# Side-chain recognition between a nanobody and osmotically inducible protein C

The target was osmotically inducible protein C from Bacillales, or possibly one domain of it. The binding site comprised a helical face, an adjacent strand and the loop leading into that strand.

Target sequence: MEFIIENDHIKGDLAFNEIAISSSEKNGYRPYELFVSSLAGCSGSLLRTILQKRRHSYQKLEMKVSSVRNPNHANQIEGLSLTAYIHSKEPFTPQQAEKMALLVVKNCSMIQSVIQSIDIKFMVKMISLIGDHS

Starting nanobody (VHH) sequence: QLQLVESGGGLVQPGGSLRLSCAASGFTVRIFTMAWVRQPHGKGLEYIATIGSNSGDTWYSDSVKGRFTISRDNAKNTLYLQMNSLKPEDTAMYYCAKTVQIAEGKWYLDYKGQGTQVTVSS

This is the structural model for those sequences.
Amino acid sequence: MEFIIENDHIKGDLAFNEIAISSSEKNGYRPYELFVSSLAGCSGSLLRTILQKRRHSYQKLEMKVSSVRNPNHANQIEGLSLTAYIHSKEPFTPQQAEKMALLVVKNCSMIQSVIQSIDIKFMVKMISLIGDHS
Amino acid sequence: QLQLVESGGGLVQPGGSLRLSCAASGFTVRIFTMAWVRQPHGKGLEYIATIGSNSGDTWYSDSVKGRFTISRDNAKNTLYLQMNSLKPEDTAMYYCAKTVQIAEGKWYLDYKGQGTQVTVSS
């Protein structure tokens, strides 16, 4: 894997496609965005696999990520909160959501790679597409 | 190397008090969700208290709420558990732990120490 350092950005020759990396949003992806994206991608893919193995149908999977950073230590990422939302007509119990969250944390290589340095929160929530029960 | 070393356990009479300490090395207690968990002899682990990176972000199990207080001294990299109004049911090995929150009231245990024994008996 090679990176070329240019004046306004860094070009990465990745397997899927070339990417541009820059602290300026106009010239490429910020390093922070790529770091978070690797965690969201790894954990999201694992969650999708868990749902498929359990034959749990869904209409949409989304993930929201927030962070806590320390400006006194080079803006170090101290915490990441990842919340996965499963939009489904098939309800699941809070216990099922907890089991999925546990499986993701234990088996996500990107989470496990940072778990000793970053306070990780990972939660699974259902967004029910079943209408009012009245 | 990451280490958690608990101390302050011992034998105490019902109604008594103890203060447990947990010295952490190899990581910064301030940035993690830390917990006290206990294991009565022959039983599973029970989460009894947690404290988030914001020290006001605490949780207590119903079995200890109002009697136990979790706290942290970030300058000393040390976690504490103040235990008041102790009961025989509180007899257990007590561990401090570094955790990951996976739901409201649920945590994944990343590391725990060797533990300190608390025995509440006449």

Residues are numbered sequentially along each chain, without an antibody numbering scheme. All structures and effects on binding came from computational prediction, and none was measured.

On the target, the helical face presented Glu98, Leu102, Val105 and Lys106, the loop ran from Ile115 to Ile118, and the strand continued from Asp119 to Met123. The nanobody laid Phe32 against the loop and paired the backbone of its Gln101 with target Phe122. Its Val100, Ile102 and Tyr108 covered a hydrophobic patch formed by target Leu102, Val105, Ile115 and Ile120.

## Asp110Leu

The first mutant replaced binder Asp110, which only grazed target Ile115, with leucine. It ranked better than the starting design and was carried forward. Leu110 rested against Ile115, probably a better match for that nonpolar side chain than a carboxylate. Binder Lys98 also shifted its hydrogen bonding from the target's Ile115 backbone to Gln116.

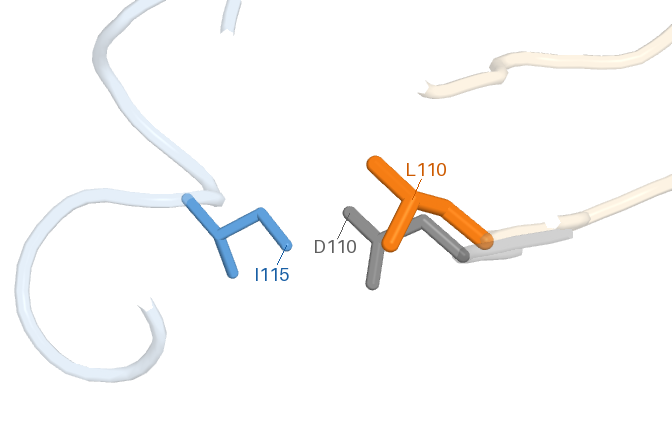
Asp110Leu beside target Ile115, with the old side chain in gray, the new one in orange and target residues in blue. Only one of the repeated predictions is pictured each time, with dashes for its possible hydrogen bonds; the text follows the consensus of the predictions, so the two can differ.

## Lys106Gln

Binder Lys106, which lay against target Glu98, became glutamine. The mutant came out behind in the prediction and was set aside. Gln106 still touched Glu98, while binder Val100 lost contact with target Val105. Removing a positive charge beside the glutamate was a likely cost.

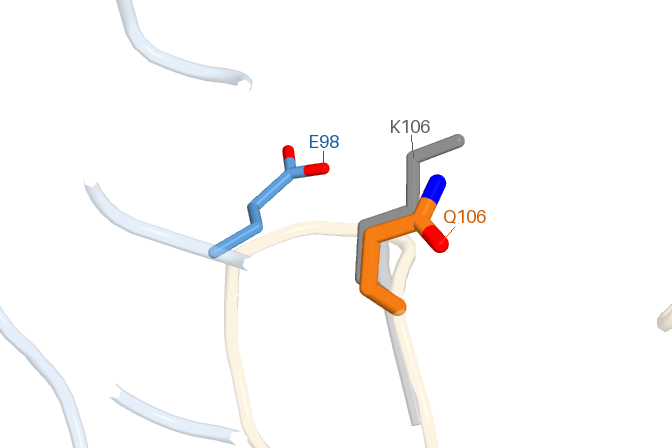
Lys106Gln with target Glu98.

## Arg30His + Lys106Met

Two basic binder residues changed together: Arg30, which formed a salt bridge with target Glu78, and Lys106, next to target Glu98. The pair was inferior by the score and was not kept. His30 made no lasting contact, whereas Met106 stayed against Glu98. Either substitution could have sacrificed an electrostatic attraction.

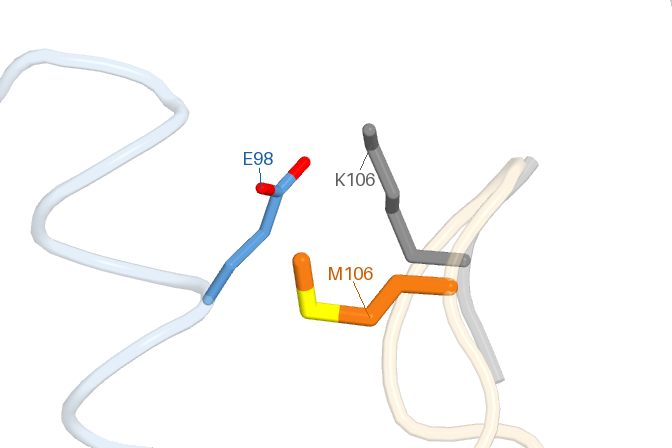
Lys106Met with target Glu98.

## Gly105Asn

Asparagine replaced binder Gly105, which had no consistent contact with the target. This mutant ranked higher and became the best design so far. Asn105 only brushed target Glu98, and binder Gln101 gained contact with target Met123. The binder loop may have settled differently, but the contacts offered no clear explanation.

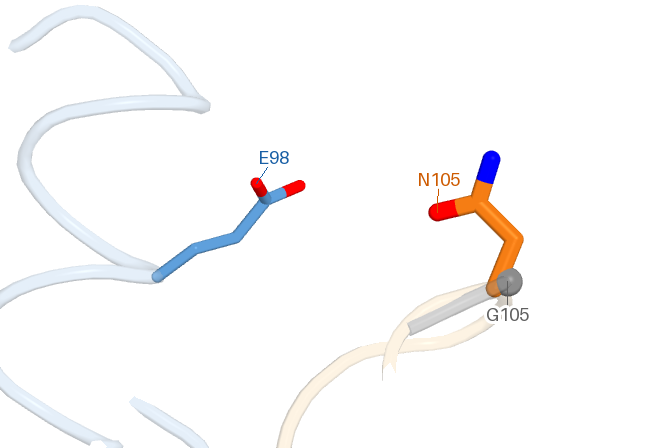
Gly105Asn near target Glu98.

## Val100Ala + Ala103Gly

Both substitutions shortened binder side chains. Val100 had touched target Val105, Ile115 and Ile120, and Ala103 had rested on target Glu98. The mutant was superior by the score, and both changes were retained.

Ala100 kept the two isoleucine contacts, while Gly103 skimmed target Glu98, Phe122 and Met123. Binder Ile102 now reached target Val105, and binder Tyr108 gained contact with target Ile115 and a hydrogen bond to target Gln112. Less bulk may have let these neighbors seat more closely, although neither substitution could be credited alone.

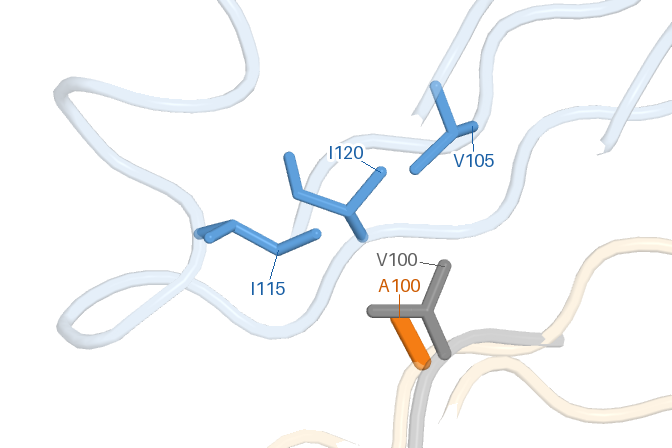
Val100Ala among target Val105, Ile115 and Ile120.

## Phe32Ser + Ala100Leu

Serine replaced binder Phe32, which lay along target Gln116 to Asp119, and leucine replaced binder Ala100, which touched target Ile115 and Ile120. The mutant ranked far worse than the best design so far and was dropped. Ser32 kept only a faint contact with Asp119. Leu100 added target Val105, but binder Ile102 lost it, and hydrogen bonds from binder Gln101 to target Ile120 and binder Tyr108 to target Gln112 disappeared. Lost aromatic packing and crowding were both plausible causes.

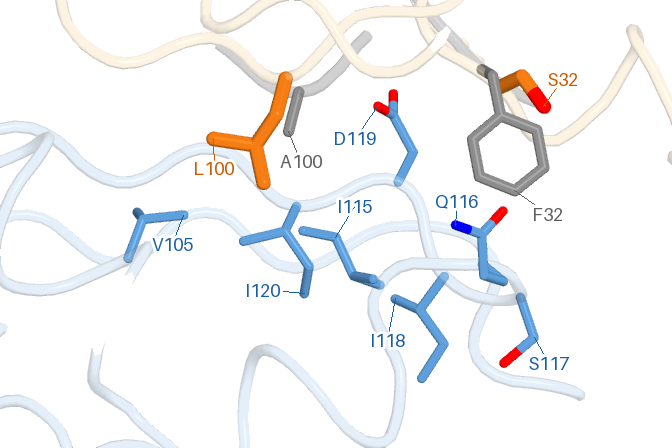
Phe32Ser + Ala100Leu with target Val105 and Ile115 through Ile120.

## Gly103Asp

Binder Gly103, in light contact with target Glu98, Phe122 and Met123, became aspartate. The substitution was expected to hurt greatly, so glycine stayed. Asp103 placed a negative charge close to Glu98, and binder Tyr108 lost its hydrogen bond to target Gln112. Repulsion probably contributed, perhaps along with the loss of glycine's backbone freedom.

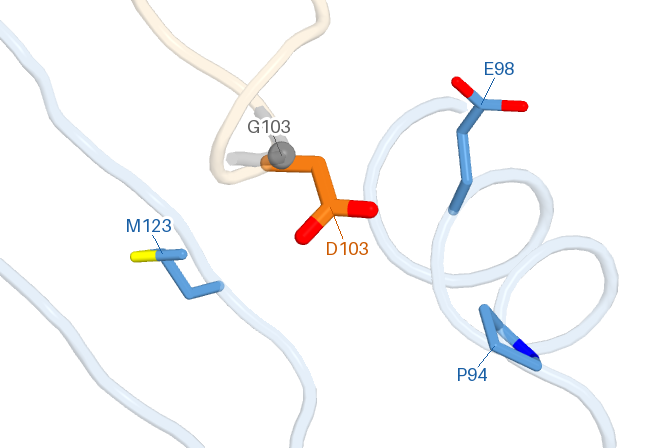
Gly103Asp with target Pro94, Glu98 and Met123.

## Gly103Ile + Glu104His

This mutant altered adjacent binder residues, Gly103 and Glu104, both of which grazed target Glu98 and Met123. It came out far behind in the prediction and was discarded. Ile103 scarcely reached Glu98, and His104 had no stable partner. Along the target strand, Asp119 lost its backbone hydrogen bond with binder Thr33, and Ile120 lost its contacts with binder Ala100 and Gln101. This suggested a disturbance spreading beyond the substituted positions.

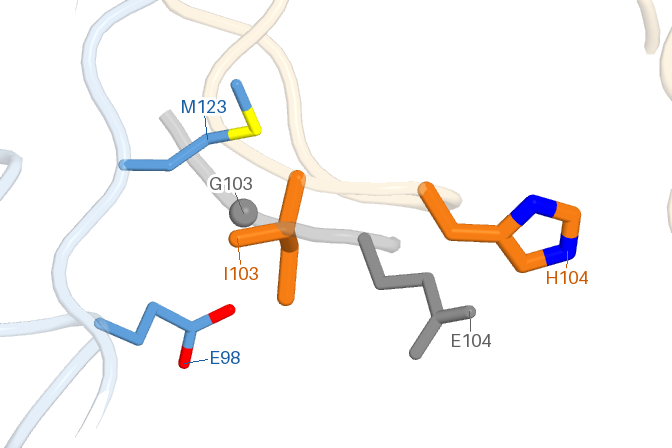
Gly103Ile + Glu104His with target Glu98 and Met123.

## Gly103Arg + Tyr108Thr

Arginine replaced binder Gly103 near target Glu98, and threonine replaced binder Tyr108, which spanned target Leu102, Val105, Lys106 and Ile115 and hydrogen-bonded to Gln112. The combination ranked far lower and was not adopted. Arg103 formed a salt bridge with Glu98 and touched target Pro94, but Thr108 retained only Leu102. Binder Thr33, Ala100 and Ile102 also lost contacts. The new salt bridge apparently could not offset the missing ring, the added bulk at position 103, or both.

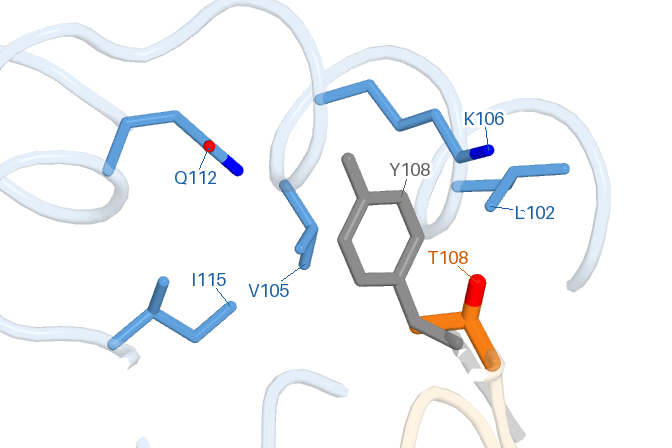
Tyr108Thr with target Leu102, Val105, Lys106, Gln112 and Ile115.

## Ala100Val + Ile102Tyr

Binder Ala100, against target Ile115 and Ile120, returned to valine, while binder Ile102, against target Leu102 and Val105, became tyrosine. The result was inferior by the score, and neither change was kept. Val100 touched the same isoleucines, but Tyr102 lay on target Glu98, Ala101 and Leu102. Binder Tyr108 lost target Val105 and Gln112, and binder Gln101 lost its backbone bond to Ile120. The larger side chains may have displaced the binder loop.

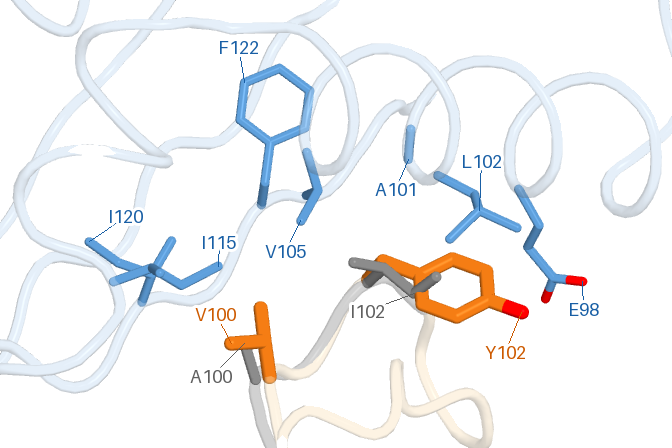
Ala100Val + Ile102Tyr with target Glu98, Ala101, Leu102, Val105, Ile115 and Ile120.

## Phe32Arg + Tyr108Phe

Binder Phe32, on the target loop, became arginine, and binder Tyr108, hydrogen-bonded to target Gln112, became phenylalanine. This mutant ranked far worse and went no further. Arg32 formed a salt bridge with target Asp119 and hydrogen bonds to the target backbone at Ile115 and Ile118. Phe108 stayed on the helix but lost Gln112 and Ile115. The new polar contacts seemingly did not repay what was lost, though the two effects could not be separated.

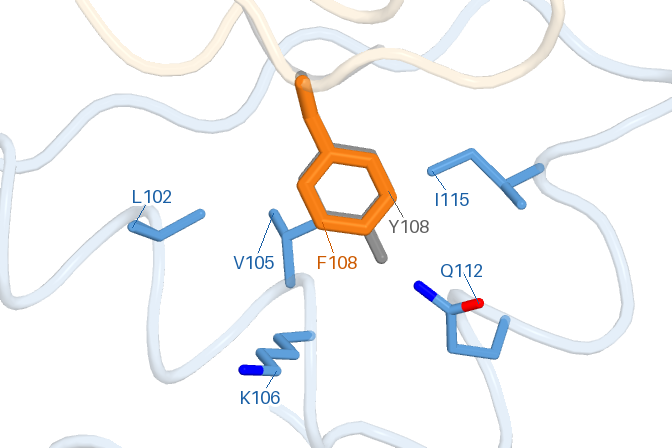
Tyr108Phe with target Leu102, Val105, Lys106, Gln112 and Ile115.

## Leu110Asn

Asparagine took the place of binder Leu110, which rested on target Ile115. The change was expected to hurt, and leucine was retained. Asn110 hydrogen-bonded to the Ile115 backbone and to target Gln116, and binder Ile102 gained contact with target Ala101. An amide must give up bonds to water to make such hydrogen bonds, which may explain why nonpolar packing was preferred.

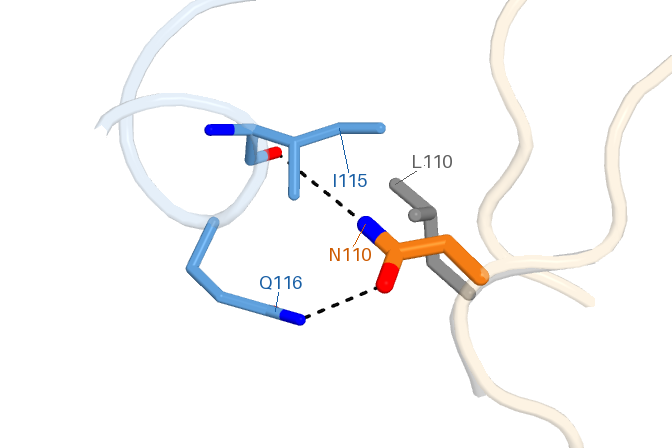
Leu110Asn with target Ile115 and Gln116.

## Phe32Tyr

This substitution added a hydroxyl to binder Phe32, whose ring covered target Gln116 to Asp119. The mutant ranked lower and was set aside. Tyr32 hydrogen-bonded to the target backbone at Gln116 and Ser117 but packed against only Ser117 and Asp119. Binder Lys98 also lost a hydrogen bond to Gln116. Accommodating the hydroxyl probably drew the ring away from its broader contact.

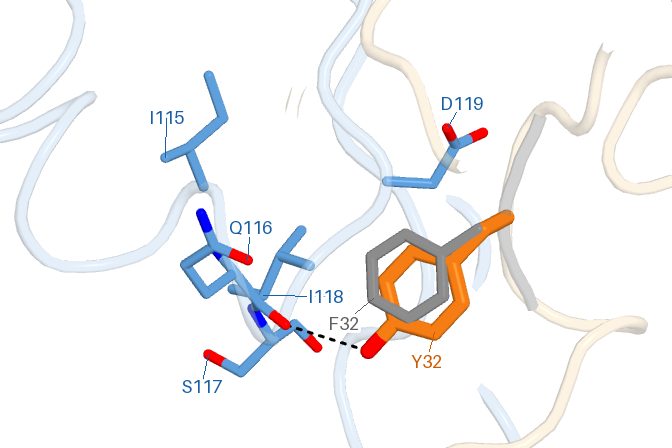
Phe32Tyr with target Ile115 through Asp119.

## Thr33Asp

Binder Thr33, hydrogen-bonded to target Asp119, became aspartate. In the prediction it came out behind, so threonine remained. Asp33 formed a salt bridge with target Lys121, which also gained a hydrogen bond with binder Ser53. However, the new carboxylate sat near Asp119, and binder Ala100 lost target Ile120. Trading hydrogen bonds for repulsion likely outweighed the gains.

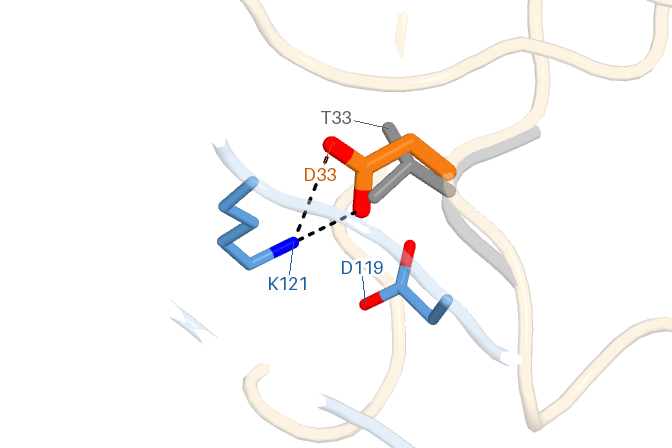
Thr33Asp with target Asp119 and Lys121.

## Leu110Gln

Binder Leu110, against target Ile115, was changed to glutamine. The mutant was inferior by the score and was not kept. Gln110 preserved that contact and binder Glu104 settled against target Met123, but binder Lys98 lost a hydrogen bond to target Gln116. Like aspartate and asparagine, glutamine seemed too polar for this position.

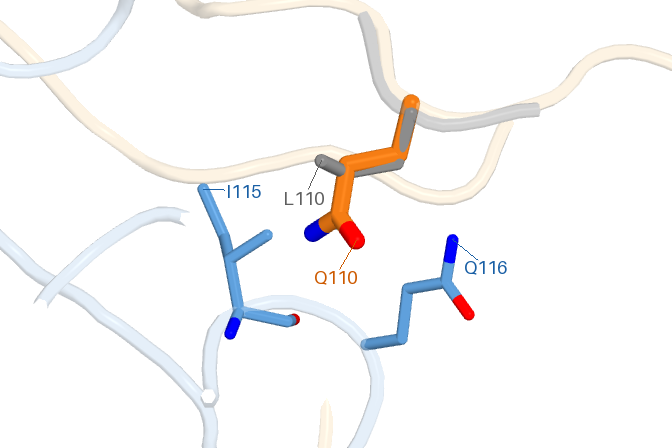
Leu110Gln with target Ile115.

## Ile102Met

Methionine replaced binder Ile102, which touched target Leu102 and Val105. It ranked worse, leaving isoleucine in place. Met102 contacted target Ala101 and Leu102 but, like tyrosine earlier, missed Val105. The compact, branched shape of isoleucine appeared to matter as well as its hydrophobicity.

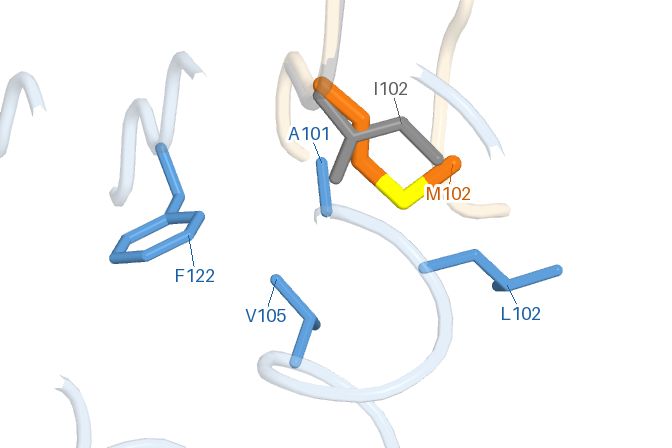
Ile102Met with target Ala101, Leu102, Val105 and Phe122.

## Lys106Arg

Binder Lys106, beside target Glu98, became arginine. The mutant ranked about level with the best design so far, which kept its lysine. Arg106 maintained the Glu98 contact. Together with the glutamine and methionine mutants, this suggested that positive charge mattered more here than exact shape.

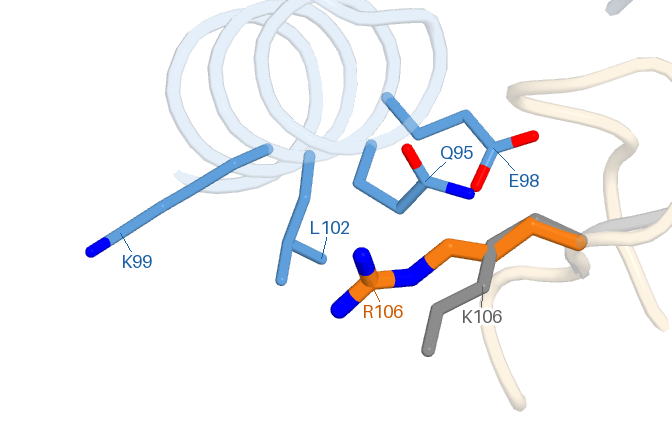
Lys106Arg with target Gln95, Glu98, Lys99 and Leu102.

## The resulting design

The best design overall carried Val100Ala + Ala103Gly + Gly105Asn + Asp110Leu. It ranked far better than the start, and its interface was predicted with confidence.

Final sequence: QLQLVESGGGLVQPGGSLRLSCAASGFTVRIFTMAWVRQPHGKGLEYIATIGSNSGDTWYSDSVKGRFTISRDNAKNTLYLQMNSLKPEDTAMYYCAKTAQIGENKWYLLYKGQGTQVTVSS

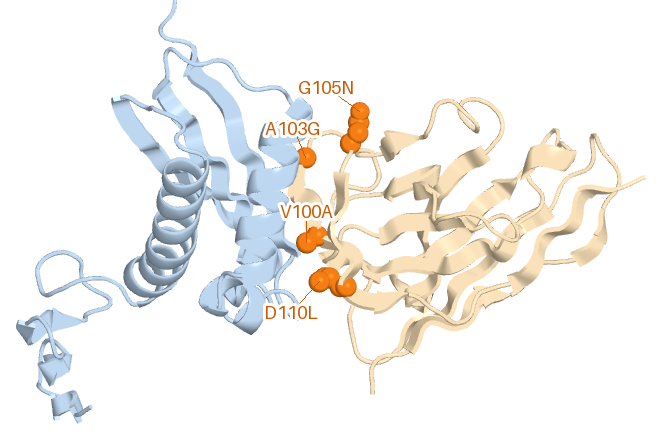
The final complex, with the target in pale blue, the binder in pale orange and side chains that differ from the start as orange spheres.

## What the predictions favored

The predictions favored closely fitted nonpolar side chains on the binder: Phe32 on the target loop, Ile102 on the helix, Leu110 against target Ile115, and Tyr108 reaching from helix to loop while hydrogen-bonding to target Gln112. Binder Gln101 paired its backbone with target Ile120 and Phe122. Small residues at binder positions 100 and 103 were preferred together, and asparagine was preferred to glycine at 105 for less evident reasons.

Around this core, the favored design placed Arg30 by target Glu78, Thr33 by target Asp119 and Lys98 by target Gln116. Either lysine or arginine suited binder position 106, beside target Glu98.

The predictions argued against acidic residues at binder positions 33 and 103, polar residues at 110 and, on evidence from combined substitutions, bulk at 100 and 103. Extra hydrogen bonds or salt bridges were no guarantee of improvement, since several mutants gained them while giving up packing and ranked lower.